Engineer: The target is an XRE family transcriptional regulator from Thermodesulfobacteriota, possibly just one domain: MCGEIRAQNATSEDDIQRLAAFHRRLVSGEEETFPAEVADRLLAGEHPVRVLRSHRGMTLQQVADACGVTNSHISQIEKGKRSMSTELLKKMAEALRVDAELLL

The starting antibody Fv, numbered sequentially along each chain, is: VH: EVQLVESGGGLVQPGGSLRLSCAASGFTISNSEIHWVRQAPGKGLEWIGEIATASGNSNVHEKFKDRFTISVDKAKNSAYLQMNSLRAEDTAVYYCTRRPYPGSYGYYSDVWGQGTLVTVSS VL: DIQLTQSPSSLSASVGDRVTITCRASESISDKGDEYLQWYQQKPGKAPKLLIYAASKLESGVPSRFSGSGSGTDFTLTISSLQPEDFATYYCQQSLDPSTFGQGTKLEIK

A model of the two together, with the target as the first chain:
Amino acid sequence: MCGEIRAQNATSEDDIQRLAAFHRRLVSGEEETFPAEVADRLLAGEHPVRVLRSHRGMTLQQVADACGVTNSHISQIEKGKRSMSTELLKKMAEALRVDAELLL
Amino acid sequence: EVQLVESGGGLVQPGGSLRLSCAASGFTISNSEIHWVRQAPGKGLEWIGEIATASGNSNVHEKFKDRFTISVDKAKNSAYLQMNSLRAEDTAVYYCTRRPYPGSYGYYSDVWGQGTLVTVSS
Amino acid sequence: DIQLTQSPSSLSASVGDRVTITCRASESISDKGDEYLQWYQQKPGKAPKLLIYAASKLESGVPSRFSGSGSGTDFTLTISSLQPEDFATYYCQQSLDPSTFGQGTKLEIK
């Protein structure tokens, strides 16, 4: 189950996802709007997972449990020591309630 | 009563391989993380790695990543440490430990096995 | 890796003494008010036993003479009134990324 990538529209899946994320952001506004502090931290180069996890008030362990990984794994991602697989990126976006594009 | 029991230790020559088992009883292993820790004779504790047993996602310290792997078999309620290309410095007692599934403070090892000795010697 | 340095490396104390052991991390191991620091006791020939988790929380069944404190990089384990059964080696552990242990503090009781 983990790590499996569903191939619907093979060559443009990422483009479709980005377009869906843009449309959701446009339509629902309030879910895509973040305080200036969040934007400032992202612009300062802080890892988006850490910024958005902090914004959601979630602990490393809460995110780790939701994603089926360890808290150490999440910490390594936040420090830039480990990248996210496509599968983990999707789970992370669901756990943090944000578009996956924002976590890249 | 929650227990972890390690097995599979023994004497092995340099370059050899061993698979250690960590059998869980009194709880379902997939509701926890399993961590592997070792202790060389007369030395301190050294973390090897971990596995999120529900998903099978593992994380092995960079020091061991090329030689050691961690896995789980949910049907057998057990986790495993596969050790390859063993060296004399891998001689140690190997422990498995549990991190339970609780809320925000579930990142500590509350249950330890008794340990299994691995001796790497010619 | 985050290094943990314990002080002292060893000590001798008498029954009834108050004992403190410190653990210093090479970088902060706090996140959103959570402290990723544990204390373990290990007696010769035995597996480690959890005493304190999250810097200050006492594990079930551990005597109340044990306590932990600290945040960020500086942490302390205290035994308020040393008992003969407290002869052991004590380890701190950080569980943030990747997990590491202190070098240990050997406590001898006269």
């Amino acid at each position: 189950m983990c790590g499996e990538i569903r191939a619907q529209n093979a060559t443009s899946e990422d483009d479709i996802q980005r377009l869906a994320a843009f449309h959701r952001r446009l339509v629902s506004g309030e879910e895509e709007t973040f305080p200036a502090e969040v934007a400032d931290r992202l612009l300062a180069g802080e890892h988006p997972v850490r910024v958005l996890r902090s914004h959601r008030g979630m602990t490393l362990q809460q995110v780790a449990d939701a994603c089926g990984v360890t808290n150490s794994h999440i910490s390594q991602i936040e420090k830039g020591k480990r990248s996210m697989s496509t599968e983990l990126l999707k789970k992370m976006a669901e756990a943090l309630r944000v578009d996956a594009e924002l976590l890249l | 009563e929650v227990q972890l029991v390690e097995s599979g230790g023994g004497l092995v020559q340099p370059g050899g391989s061993l698979r250690l088992s960590c059998a869980a009883s009194g709880f379902t292993i997939s509701n926890s993380e399993i961590h592997w820790v070792r202790q060389a004779p007369g030395k301190g504790l050294e973390w090897i790695g971990e596995i999120a047993t529900a998903s099978g996602n593992s994380n092995v310290h960079e020091k061991f990543k090329d030689r050691f792997t961690i896995s789980v078999d949910k049907a057998k309620n057990s986790a495993y440490l596969q050790m390859n290309s063993l060296r004399a410095e891998d001689t140690a007692v190997y422990y498995c430990t549990r991190r339970p599934y609780p809320g925000s403070y579930g990142y500590y090892s509350d249950v330890w096995g008794q340990g299994t000795l691995v001796t790497v010697s010619s | 890796d985050i290094q943990l340095t314990q002080s002292p490396s060893s000590l001798s104390a008498s029954v009834g003494d108050r004992v403190t052991i410190t653990c210093r991390a090479s970088e902060s191991i706090s996140d959103k008010g959570d402290e990723y620091l544990q204390w373990y006791q290990q007696k010769p020939g035995k597996a480690p036993k959890l005493l304190i988790y999250a810097a200050s929380k006492l594990e079930s069944g551990v005597p109340s003479r044990f306590s932990g404190s600290g945040s960020g990089t500086d942490f302390t384990l205290t035994i308020s009134s040393l008992q003969p059964e407290d002869f052991a080696t004590y380890y701190c552990q950080q569980s943030l990324d990747p997990s590491t242990f202190g070098q240990g503090t050997k406590l001898e009781i006269k």

Where is the site?

Analyst: It spans the target's helices and loops from about Arg53 to Arg82. Residues labelled VH or VL are the antibody's. Every structure and effect here comes from computational prediction, not measurement.

Engineer: VH Ala52, in CDR-H2, rests against target Val69. What should VH Ala52→Val do?

Analyst: It is expected to enhance binding, and becomes the incumbent. Valine reaches target Gly68 and Thr70 as well, so its extra methyl groups probably fit this loop more snugly.

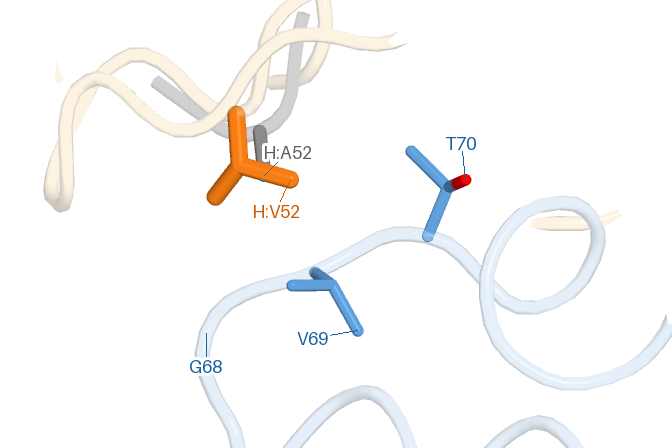
VH Ala52→Val beside target Gly68, Val69 and Thr70, with the old side chain gray, the new orange and the target blue. Dashes in these pictures mark polar contacts in a single prediction; only those that persist from model to model count as bonds in the text.

Engineer: VL Asp34, in CDR-L1, grazes target Thr59. Is VL Asp34→Ser an upgrade?

Analyst: More of a predicted sidegrade, so the incumbent stays. Serine makes no lasting contact, suggesting that the aspartate contributes little.

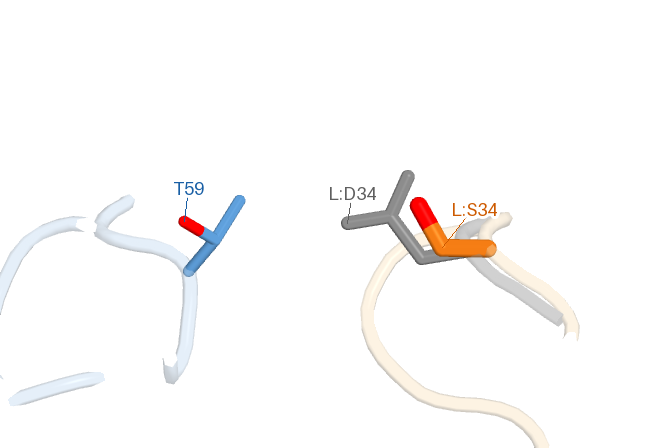
VL Asp34→Ser near target Thr59.

Engineer: Consider VH Val52→Ala, VH Asn59→Ser, VH Tyr101→Phe and VL Ser99→Ala together. On the target, the valine covers Gly68 through Thr70, the asparagine hydrogen-bonds to Gln76 and Arg82, and the tyrosine to the backbone of Ala64 and Val69. The serine has no stable partner. What happens to binding strength?

Analyst: Predicted strength decreases sharply, and no reliable pose emerges. Reduced packing and lost hydrogen bonds could both matter, but no single mutation can be blamed.

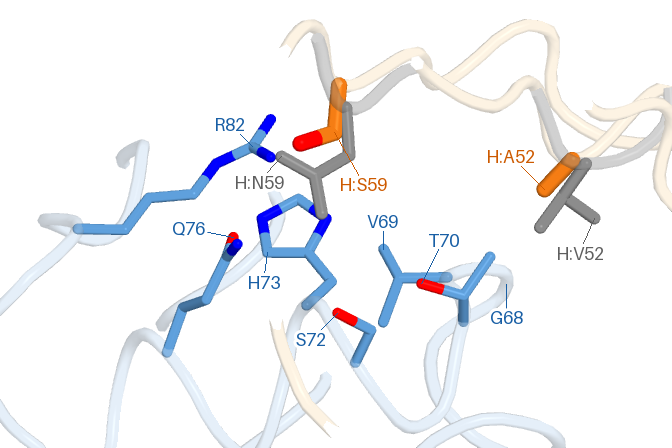
VH Asn59→Ser and VH Val52→Ala overlaid on the incumbent's pose, near target Val69, Gln76 and Arg82.

Engineer: VL Leu96, in CDR-L3, brushes target Leu60, Asn71, Ser72 and Ser75. How would you describe the impact of VL Leu96→Thr?

Analyst: Strongly negative, most likely, with the placement now uncertain. Light as its contacts are, leucine may fill a space that the shorter, more polar threonine cannot.

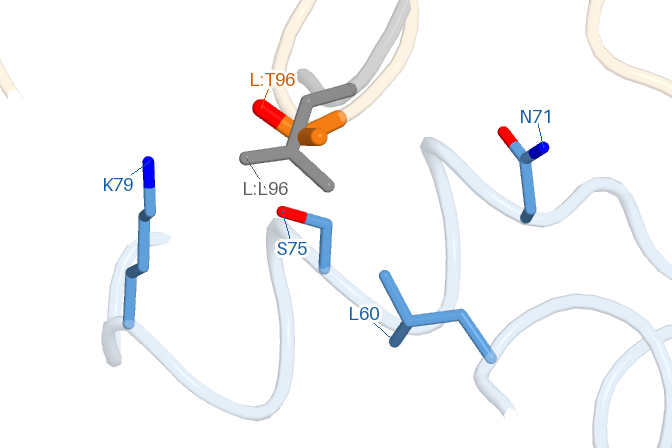
VL Leu96→Thr near target Leu60, Asn71, Ser75 and Lys79.

Engineer: VH Ile34, in CDR-H1, has no consistent target contact. Would VH Ile34→Met outcompete the incumbent?

Analyst: Plausibly not; they look evenly matched, and the incumbent remains. Methionine also stays off the target, while VH Val52 loses contact with target Thr70 at no apparent cost.

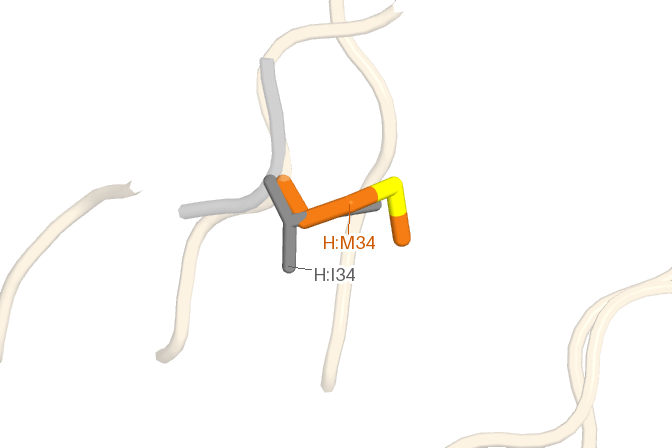
VH Ile34→Met, with no target residue close enough to draw.

Engineer: The backbone of VL Ser95, in CDR-L3, hydrogen-bonds to target Asn71. Which way does VL Ser95→Ala shift affinity?

Analyst: Downward; predicted affinity drops. The bond disappears, and alanine only skims target Asn71 and Ser72. Since alanine has the same backbone groups, the serine hydroxyl may help position the loop.

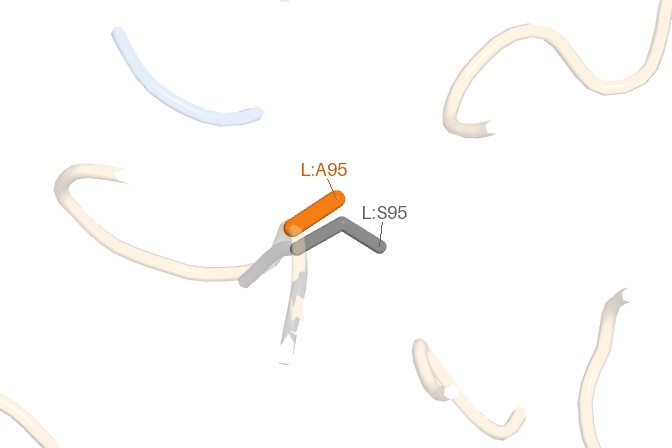
VL Ser95→Ala, with no target residue close enough to draw.

Engineer: Take VH Glu33→Leu, VH Asn59→Trp, VL Asp31→Ala and VL Leu96→Ser. On the target, the glutamate lies against Thr70, the asparagine bonds to Gln76 and Arg82, the aspartate pairs with Arg53 and touches Leu60, and the leucine has its light contacts around Ser75. What is the expected effect?

Analyst: They are expected to diminish binding greatly, leaving no trustworthy pose. Removing a salt bridge, adding a bulky ring and shortening the leucine are all suspects, which this design cannot separate.

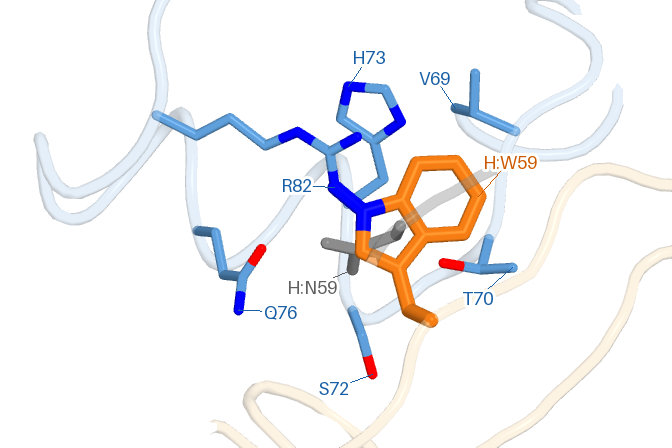
VH Asn59→Trp near target Ser72, His73, Gln76 and Arg82.

Engineer: VH Asn57, in CDR-H2, hydrogen-bonds to target Gly68's backbone and contacts Val69. Is VH Asn57→Tyr an upgrade?

Analyst: Yes, a large predicted upgrade, and the new incumbent. Tyrosine lies across target Val69, Thr70 and His73 and hydrogen-bonds to His73. VH Glu33 and VH Val52 lose contact with target Thr70, and VH Asn59 its bond to target Gln76. A broad ring with a polar tip apparently suits this partly nonpolar patch well enough to outweigh those losses.

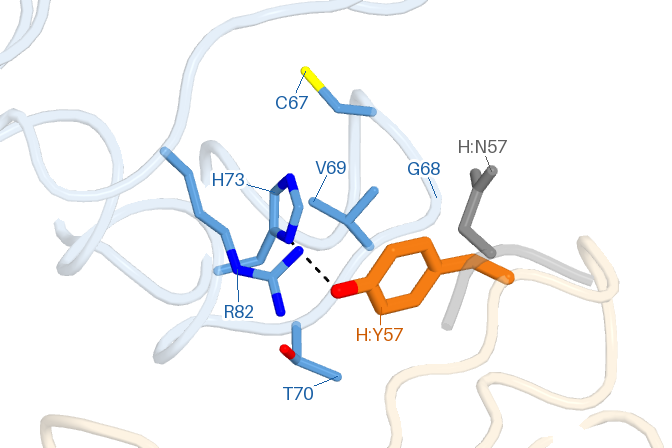
VH Asn57→Tyr beside target Gly68, Val69, Thr70 and His73.

Engineer: VH Gly103, in CDR-H3, has no regular target partner. What does VH Gly103→Asp do to binding strength?

Analyst: Modelled strength decreases. Aspartate finds no partner either, so contacts do not explain the drop.

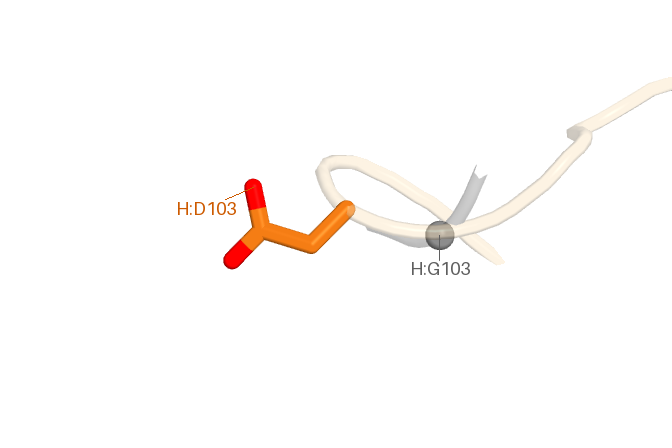
VH Gly103→Asp, with no target residue close enough to draw.

Engineer: VL Glu27, in CDR-L1, forms a salt bridge with target Lys79. What is the impact of VL Glu27→Tyr?

Analyst: Very negative, the prediction suggests. Tyrosine hardly meets the lysine, and a neutral ring presumably cannot replace the charge pairing.

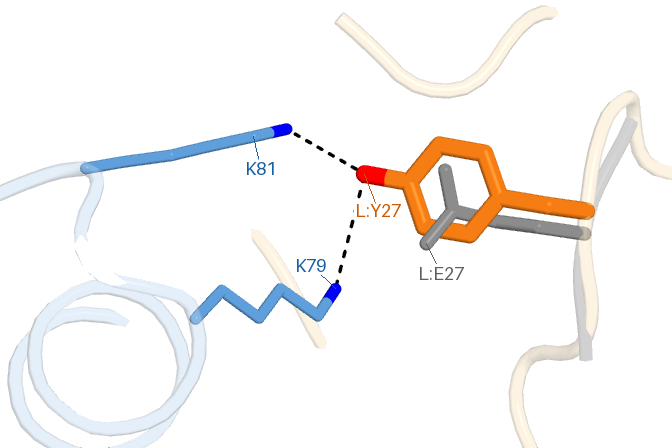
VL Glu27→Tyr near target Lys79 and Lys81.

Engineer: VH Tyr107, in CDR-H3, lightly touches target Gln61 and Asn71. Would VH Tyr107→Ala outcompete the incumbent?

Analyst: Probably not; the predictions are about level, so the tyrosine stays. Alanine still grazes target Asn71, and the ring seems dispensable.

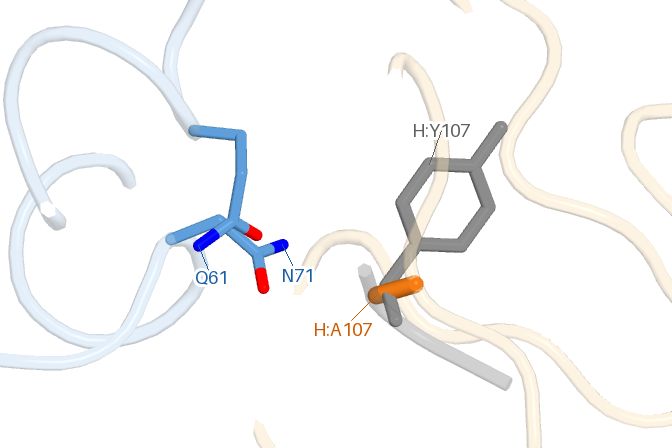
VH Tyr107→Ala near target Gln61 and Asn71.

Engineer: VL Leu96 now sits against target Ser75. Where does VL Leu96→Gly move affinity?

Analyst: Steeply downward in the prediction, with no dependable pose. As with threonine, lost nonpolar bulk is a likely cause, and glycine may also loosen the loop.

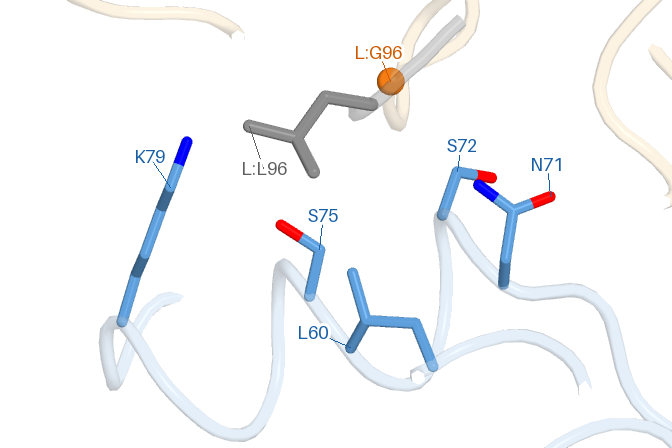
VL Leu96→Gly overlaid on the incumbent's pose, near target Leu60, Ser75 and Lys79.

Engineer: Consider VH Ser58→Thr, VH Gly103→Asp, VL Lys32→Met and VL Asp34→Ile. Neither VH residue holds a target contact. The lysine lies along target Gly57, Met58 and Thr59, and the aspartate grazes Thr59. What should we expect?

Analyst: The set is expected to enhance binding, and becomes the incumbent. VL Met32 keeps contact with target Gly57, VL Ile34 settles against target Thr59, and VL Pro98 gains contact with target Ser72. VH Thr58 stays clear, while VH Asp103 brushes target Gln61. Nonpolar side chains may suit the target loop at Gly57 and Thr59, but no mutation earns individual credit, and VH Gly103→Asp alone is unfavorable.

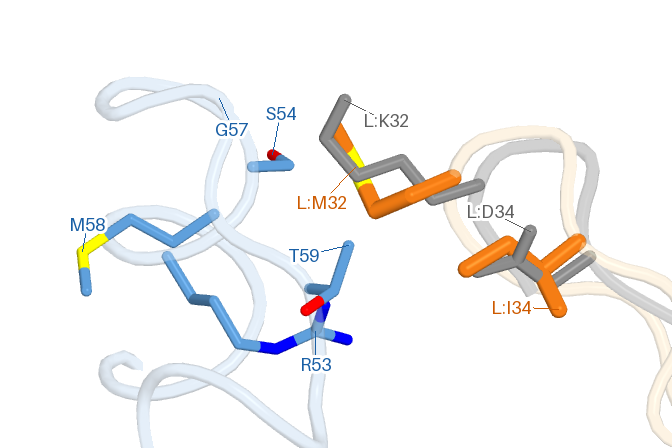
VL Lys32→Met and VL Asp34→Ile beside target Gly57, Met58 and Thr59.

Engineer: VH Ile34 still has no target partner. Is VH Ile34→Met an upgrade in this background?

Analyst: No, another predicted sidegrade, and it is not kept. Methionine again makes no lasting contact, which probably explains the indifference.

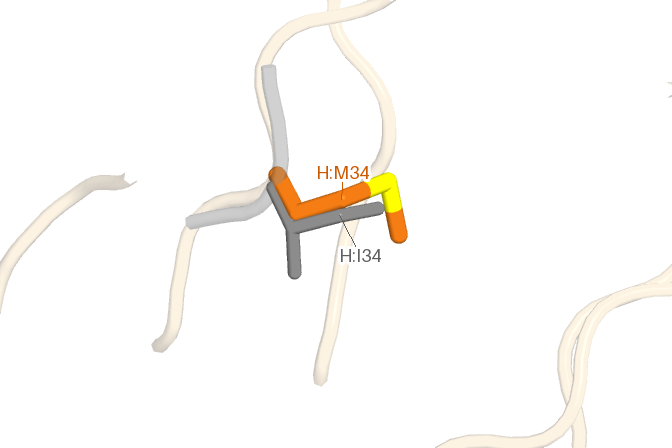
VH Ile34→Met, with no target residue close enough to draw.

Engineer: VL Asp31, in CDR-L1, forms a salt bridge with target Arg53 and touches Leu60, though it sits near the target's like-charged Glu78. How does VL Asp31→Ile affect binding strength?

Analyst: Computed strength decreases greatly, and the pose becomes unreliable. Losing the salt bridge probably costs more than any relief from repulsion is worth.

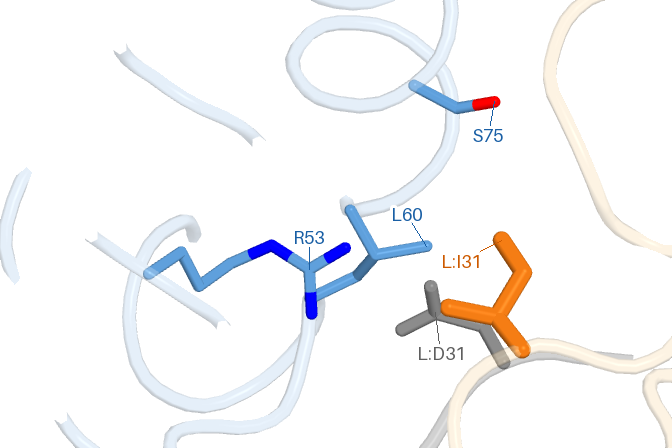
VL Asp31→Ile overlaid on the incumbent's pose, near target Arg53, Leu60 and Ser75.

Engineer: And the impact of VL Asp31→Pro, at that same contact with target Arg53?

Analyst: Severely negative, most likely, again without a credible pose. Proline also lacks the charge, and may constrain the backbone besides.

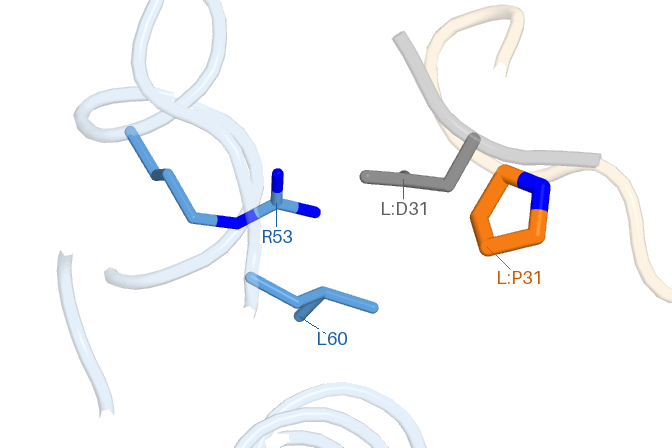
VL Asp31→Pro overlaid on the incumbent's pose, near target Arg53 and Leu60.

Engineer: Would VL Asp31→Asn, putting an amide opposite target Arg53, outcompete the incumbent?

Analyst: No, it is predicted to lose heavily, with no settled pose. Asparagine nearly matches aspartate in shape and still offers hydrogen bonds, so negative charge looks like the requirement.

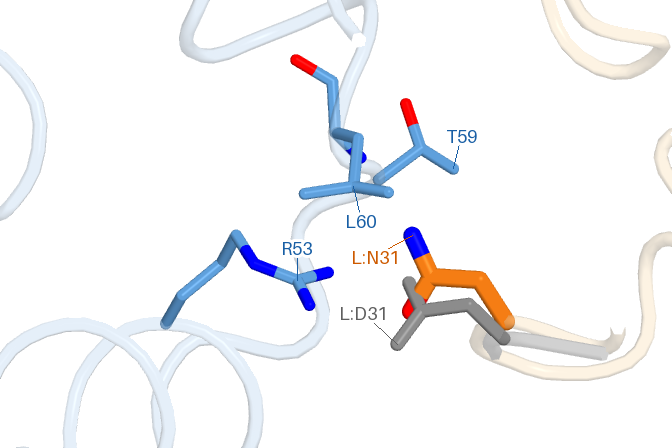
VL Asp31→Asn overlaid on the incumbent's pose, near target Arg53, Thr59 and Leu60.

Engineer: Which design is best overall?

Analyst: The one carrying VH Ala52→Val, VH Asn57→Tyr, VH Ser58→Thr, VH Gly103→Asp, VL Lys32→Met and VL Asp34→Ile. It is predicted to bind far better than the start, with a confidently modelled interface: VH: EVQLVESGGGLVQPGGSLRLSCAASGFTISNSEIHWVRQAPGKGLEWIGEIVTASGYTNVHEKFKDRFTISVDKAKNSAYLQMNSLRAEDTAVYYCTRRPYPDSYGYYSDVWGQGTLVTVSS VL: DIQLTQSPSSLSASVGDRVTITCRASESISDMGIEYLQWYQQKPGKAPKLLIYAASKLESGVPSRFSGSGSGTDFTLTISSLQPEDFATYYCQQSLDPSTFGQGTKLEIK

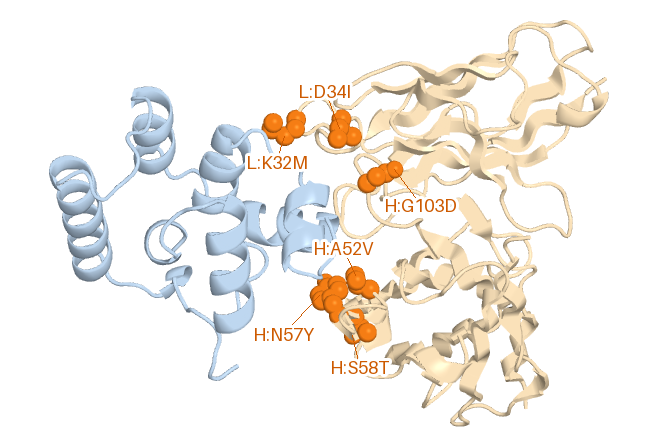
The final complex, target pale blue and binder pale orange, with side chains that differ from the start as orange spheres.

Engineer: What does this target want from a binder?

Analyst: The predictions favor acidic side chains facing its basic ones: VL Asp31 at target Arg53, and VL Glu27 at target Lys79, which VL Asp97 also engages in the model. Around target Val69 and His73, they favor a small branched nonpolar residue at VH 52 and tyrosine's ring and hydroxyl at VH 57. CDR-L3 does best with VL Ser95 bonding to target Asn71 and VL Leu96 against target Ser75. Nonpolar residues at VL 32 and VL 34 are supported only as part of a group, while VH 34 and VH 107 tolerate the substitutions tried.

They disfavor neutralizing VL Asp31 or VL Glu27, even with a similar shape or a larger ring, as well as shrinking VL Leu96 or removing the VL Ser95 hydroxyl.